Engineer: The target, a methylated-DNA--protein-cysteine methyltransferase from Alteromonadales, has a phenylalanine at the very end of the chain shown, and the binder is a nanobody that sits against it.

Target sequence: MNKNEKIQYIARLIPSGKVATYGQVADLAGFPNGARMVGRALAAAPEGSQIPWHRIINSQGKISLPKDSNAYREQMERLRSEGVIITNGKIKMSEYCWHPDSATLILSIPF

Starting nanobody: DVQLQASGGGSVQAGGSLRLSCVASQNVSNFLKTGWYRQVPGSQRERVALIMGTIIYYAGSVEGRFTISRDNAKNSIYLQMNNLKPEDSAVYYCRAADRYSYWGQGTQVTVSS

Predicted complex (target, then binder):
């Protein structure tokens, strides 16, 4: 797997109704301090790949996209459809942040 | 083609230590999971320690005694084995995996009481 494929694979593991930070996805993919790589890897995803990019937010619990963009609105809609409460562009991370058990996560991958 | 070379096995007394090394023919960061397994004759290979990104798994029987690490600059994975017990005697295999699984040849560890 190249770095984009590793990041994209980790992103697919985020459950519906949960969110992860860019830094958390980078860490799990093996790129400490690689939060910027995550944005590029999501943008490089093949069209129709169904990667749950909307579940990835910044460390402040906010959507990083410009508030006047179509992508911001789409991310908001997808998260809300999954039961995530968003107030003034902010998500309560204590409730919605993904916190997988490390052993369970590693062992759940079929290879 | 990916090749893994494991080394560092040997014979030690109970309570002793060994450090296993595994050198990959390509960058170990190319793999999603890397780690160590062991096998006793007549049994299945069992997981010992695994790395995925920043998270690590240890088998309950080795937790607190073994430490897995990775050095990307040397394309290497290590297993520091402390406080060895006779039941740790096995052939130890390194593994690197993405969509495919690649195995080292193995290195024998023998722990005498």

How do they fit together?

Analyst: That phenylalanine, F111, lies against the binder's L32 and A97, while K33 in CDR1 hydrogen-bonds to the target backbone at I106, I109 and F111. CDR2 covers helical target residues between S102 and L107 and reaches D27 and L28. CDR1 and CDR3 also meet the start of the target chain, around M1. All structures here are computed, and every statement about binding is a prediction drawn from the modeled interface, not a measurement.

Engineer: What happens in the first round, with G53T in CDR2?

Analyst: Predicted affinity is much lower. The glycine lightly brushes target residues D27, L28, A29 and G30, and with threonine the binder has no reliable placement. A branched side chain may not fit so near that stretch, or the loop may need glycine's flexibility. The starting design remains the parent sequence, which changes only when a mutation improves on it.

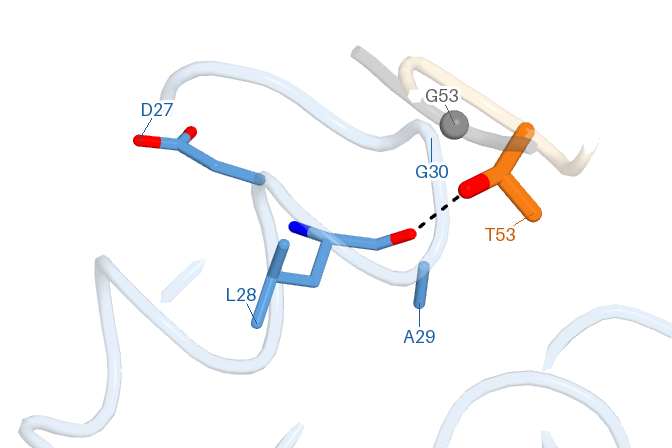
G53T beside target D27, L28, A29 and G30, with the old residue in gray, the new one in orange and the target's residues in blue. Throughout, dashed lines are the polar contacts of just the one model drawn; a bond that most other predictions lack is treated as absent in the text.

Engineer: What about L32G in CDR1?

Analyst: It is predicted to diminish binding sharply. Leucine rests against the target's Y9, I109 and F111, and without it no dependable pose emerges. Glycine probably leaves that hydrophobic patch uncovered and may also loosen the loop.

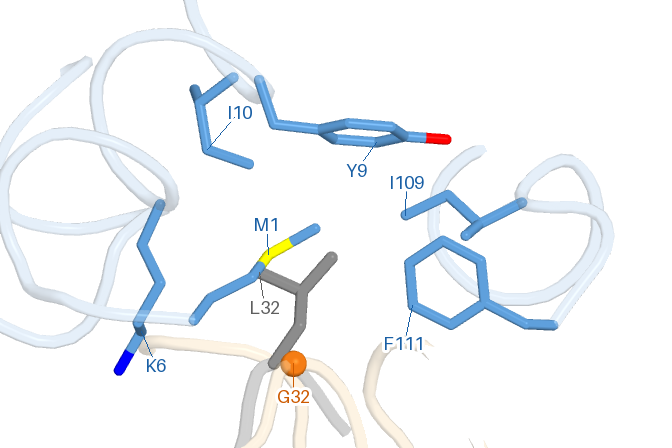
L32G laid onto the parent's pose, with target M1, K6, Y9, I10, I109 and F111.

Engineer: How does D98T in CDR3 fare?

Analyst: Predicted affinity is lower. Aspartate lies against target M1 and hydrogen-bonds to its backbone, whereas threonine only grazes it. The contacts of binder L32 and K33 also rearrange, with K33 losing its hydrogen bond to F111, so the cost may extend to both ends of the target chain.

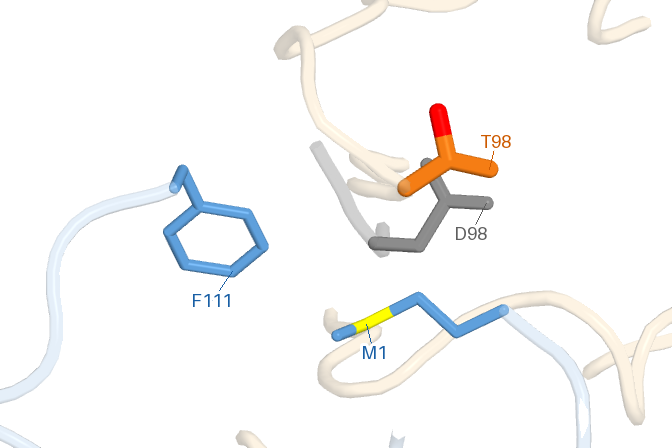
D98T with target M1 and F111.

Engineer: And L32Y?

Analyst: This mutation is predicted to diminish binding. Tyrosine keeps target F111, trades Y9 and I109 for K6 and F31, and hydrogen-bonds to the P110 backbone. The pose shifts, and binder S29 and N30 lose their backbone hydrogen bonds to K6 and M1. The larger ring seems to fit only at its neighbors' expense.

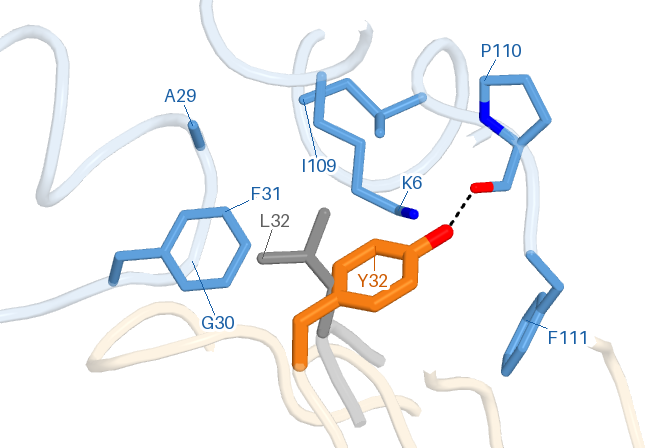
L32Y with the old binder laid onto the new pose, near target K6, F31, I109, P110 and F111.

Engineer: What does A97F do in CDR3?

Analyst: It gives lower predicted affinity. Alanine touches target F111, and phenylalanine reaches P110 as well. Binder K33 and Y37 now lean on F111, but L32 loses that contact and K33 loses its hydrogen bond there. The added bulk appears to disturb a better arrangement around the terminal residue.

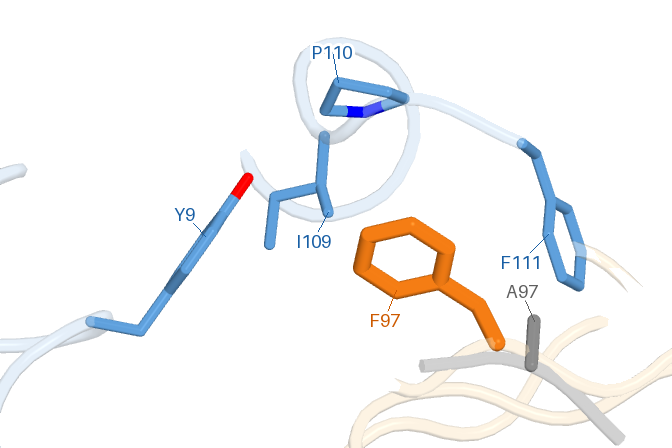
A97F with target Y9, I109, P110 and F111.

Engineer: What about R99W, in the same loop?

Analyst: That is predicted to boost binding. Arginine forms a salt bridge with target E5, which tryptophan gives up to lie against M1, Y9 and F111. Covering those largely nonpolar side chains plausibly repays more than a charge pair competing with water. Binder K33 and Y57 also gain contact with target I106, while M52 loses I10. R99W enters the parent sequence.

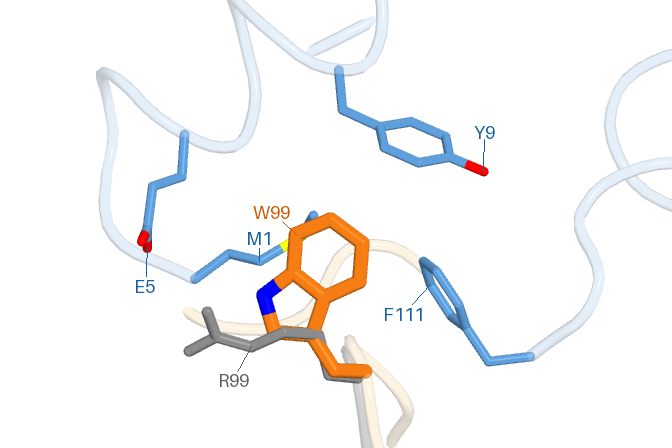
R99W with target M1, E5, Y9 and F111.

Engineer: On that background, how does D98F do?

Analyst: Predicted affinity is far lower. Aspartate touches target M1 and hydrogen-bonds to its backbone, but the phenylalanine variant cannot be placed with confidence. Its ring cannot form that side-chain bond and may be too bulky here.

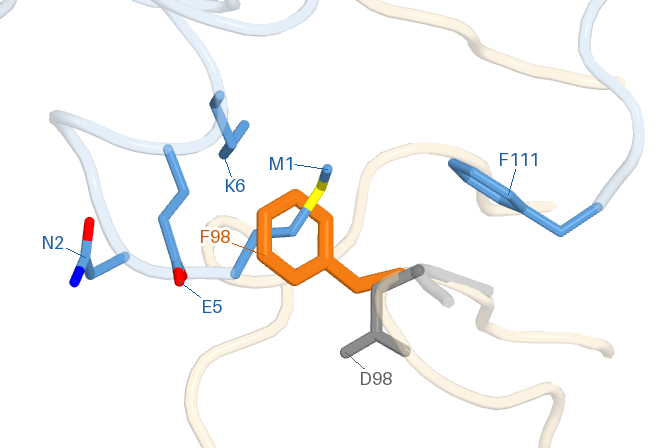
D98F laid onto the parent's pose, with target M1, N2, E5, K6 and F111.

Engineer: And D98S?

Analyst: Serine is also predicted to diminish binding greatly. Where aspartate holds target M1, there is again no trustworthy pose to inspect. Since small, branched and aromatic replacements all lose ground, size alone is an unlikely explanation. Aspartate's charge or hydrogen-bonding geometry probably matters.

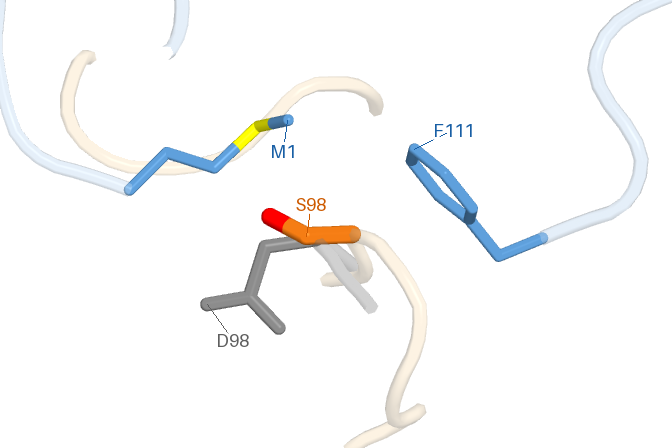
D98S laid onto the parent's pose, with target M1 and F111.

Engineer: What comes of W99Y?

Analyst: Predicted affinity is lower. Tyrosine meets the same target residues, M1, Y9 and F111, although binder K33 no longer rests against I106. The smaller ring may cover the patch less fully, and W99 stays.

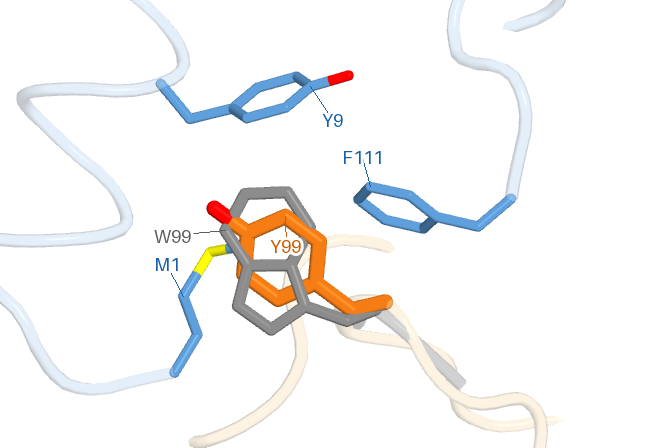
W99Y with target M1, Y9 and F111.

Engineer: The next round is S29D, in CDR1. What is the result?

Analyst: It is predicted to diminish binding. The backbone hydrogen bond to target K6 survives, but aspartate gains no salt bridge with that lysine, and binder D98 loses its hydrogen bond to M1. That indirect loss may account for the decline.

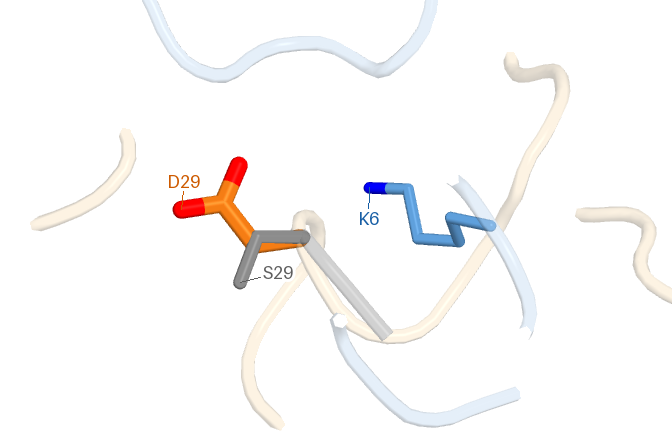
S29D with target K6.

Engineer: How about M52F in CDR2?

Analyst: Much lower affinity is predicted. Methionine nestles among the target's L105, I106 and I109, while phenylalanine yields no convincing pose. Both are hydrophobic, so the likely problem is shape, as a flexible chain can bend into a space that excludes a rigid ring.

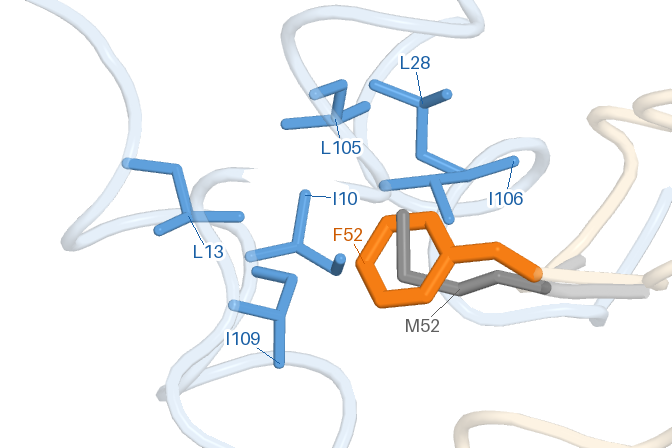
M52F with target I10, L13, L28, L105, I106 and I109.

Engineer: And L50I, also in CDR2?

Analyst: Predicted affinity is higher. In the current parent, leucine only skims target I106 and L107, whereas isoleucine settles against I106. Branching closer to the backbone seems to put the same hydrophobic volume in a better place, even though binder L32 loses contact with I109. The parent sequence now carries L50I/R99W.

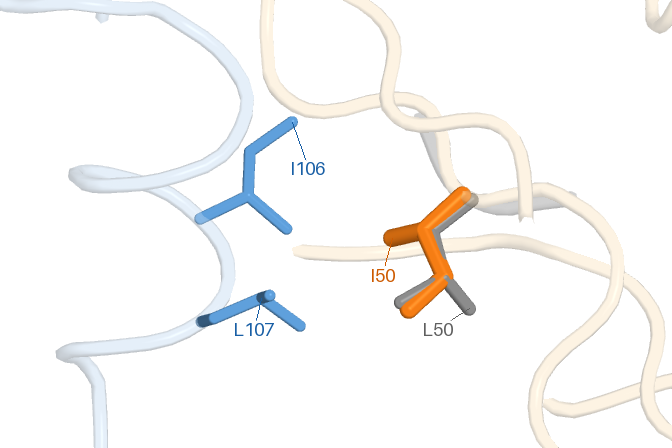
L50I with target I106 and L107.

Engineer: What does A97V do?

Analyst: It is predicted to diminish binding severely. Alanine sits against target F111, and with valine the model finds no reliable arrangement. Together with A97F, this suggests that the position has little tolerance for more than a methyl group.

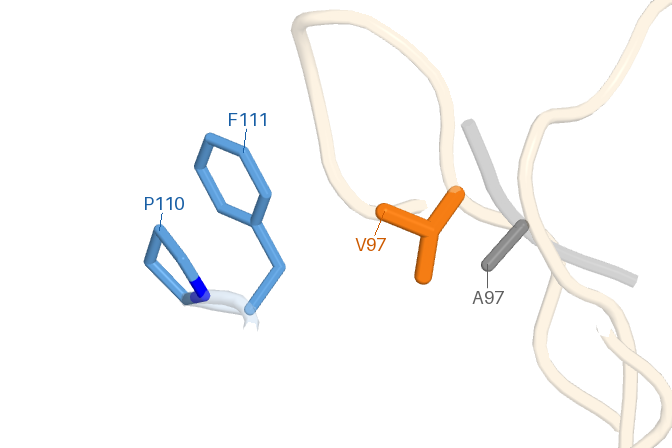
A97V with target P110 and F111.

Engineer: What about R95N in CDR3?

Analyst: Predicted affinity is far lower. Arginine only grazes target F111, and asparagine makes no lasting target contact. Elsewhere, binder K33 loses its hydrogen bonds to the I106 and I109 backbone and Y57 loses L107, though T54 gains a bond to the D27 backbone. R95 may therefore help organize the surrounding binder surface.

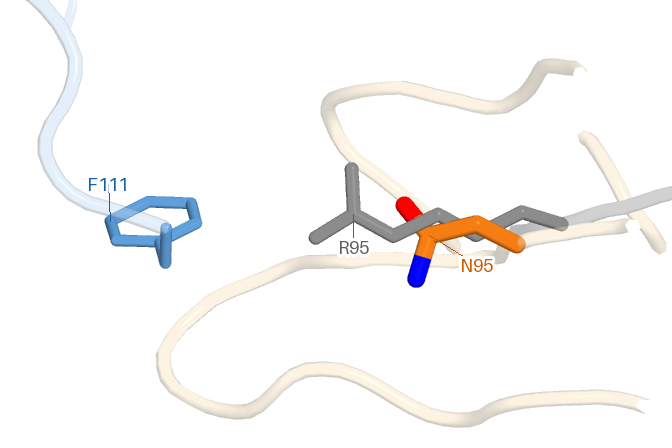
R95N with target F111.

Engineer: How does W99F compare with the parent sequence?

Analyst: Its predicted affinity is lower. Phenylalanine touches target M1, Y9 and F111 just as tryptophan does, so the contacts do not explain the difference. With tyrosine also falling short, a reasonable inference is that the broader indole suits this patch better.

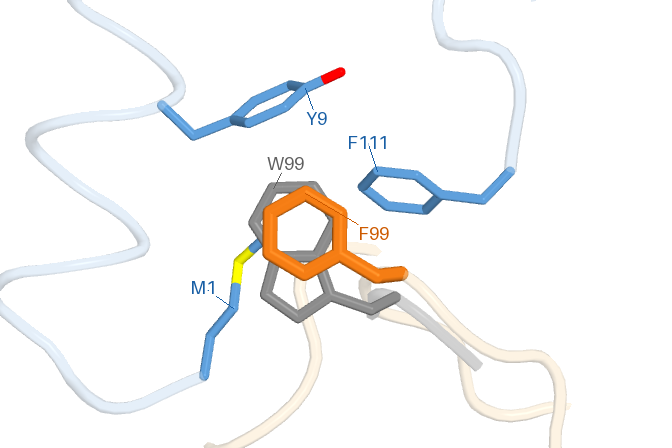
W99F with target M1, Y9 and F111.

Engineer: What happens with T54S in CDR2?

Analyst: The mutation is predicted to boost binding. Serine keeps threonine's contact and backbone-to-backbone hydrogen bond with target D27. It also restores a further bond to the D27 backbone, present in the starting design but absent from the current parent. Losing the methyl may let the hydroxyl orient more freely. The parent sequence becomes L50I/T54S/R99W.

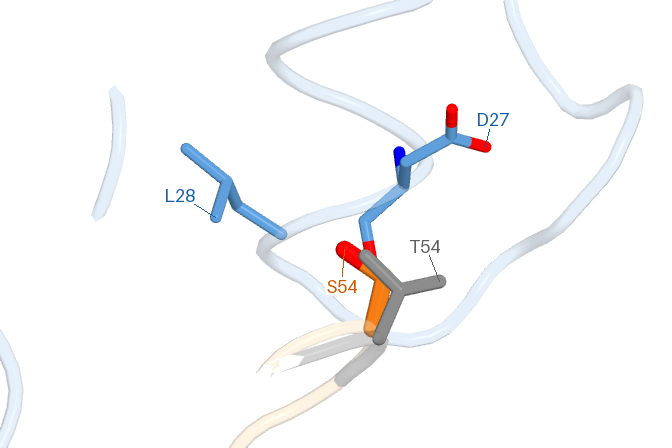
T54S with target D27 and L28.

Engineer: And I50F?

Analyst: Predicted affinity is much lower. Both side chains lie against target I106, so the contacts alone give no reason. The ring may be too large for a space that suits isoleucine, which is retained.

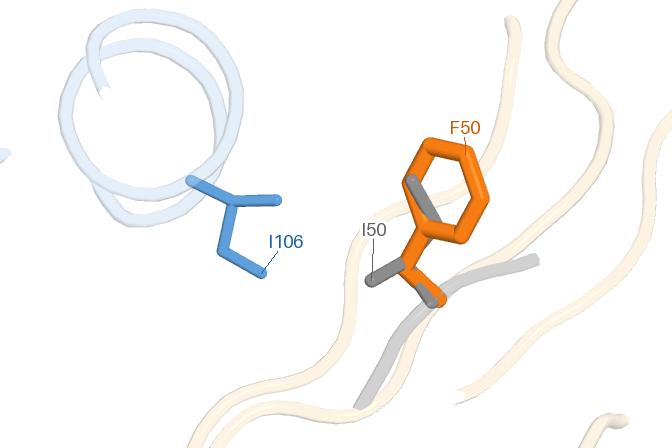
I50F with target I106.

Engineer: How does G53S fare?

Analyst: It is predicted to diminish binding strongly. In place of glycine's light touch, serine presses on target L28 and hydrogen-bonds to the G30 backbone, but neighboring binder S54 loses all its interactions with D27. As with G53T, a side chain here seems to prevent the loop from seating as before.

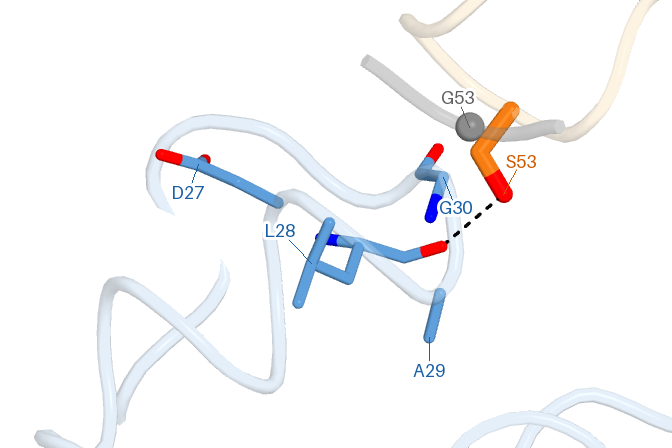
G53S with target D27, L28, A29 and G30.

Engineer: Which design is best overall?

Analyst: It is L50I/T54S/R99W, which has a confidently modeled interface and far higher predicted affinity than the starting nanobody.

Final sequence: DVQLQASGGGSVQAGGSLRLSCVASQNVSNFLKTGWYRQVPGSQRERVAIIMGSIIYYAGSVEGRFTISRDNAKNSIYLQMNNLKPEDSAVYYCRAADWYSYWGQGTQVTVSS

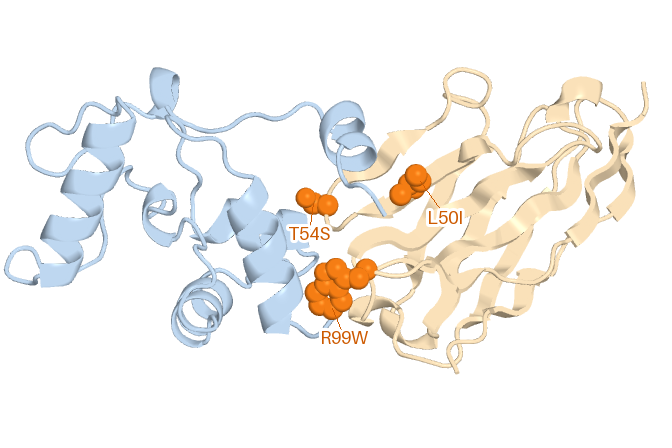
The whole final complex, with the target in pale blue, the binder in pale orange and the side chains of L50I/T54S/R99W as orange spheres.

Engineer: What does this target want from a binder?

Analyst: The predictions favor closely fitted hydrophobic cover in two areas. Where the target's M1, Y9 and F111 gather, they favor leucine at binder position 32, a small alanine at 97, and tryptophan at 99 over arginine or a smaller ring. Around target I106, they favor isoleucine at 50 and flexible methionine at 52. Binder R47, I55 and Y57 complete that surface, though no mutation tests them.

Polar contacts go mainly to the target's backbone, from binder K33 along the C-terminal tail, N30 at M1, and position 54 at D27, where serine is preferred to threonine. The predictions also favor keeping S29, R95 and D98, even though R95 has little direct contact and D98 lacks its hydrogen bond to M1 in the final model.

They argue against adding a side chain at G53, putting phenylalanine at 50 or 52, enlarging A97, and replacing L32 with glycine or tyrosine. New contacts alone are a poor guide, since L32Y, A97F and G53S each gain some while their neighbors lose hydrogen bonds, and each has lower predicted affinity.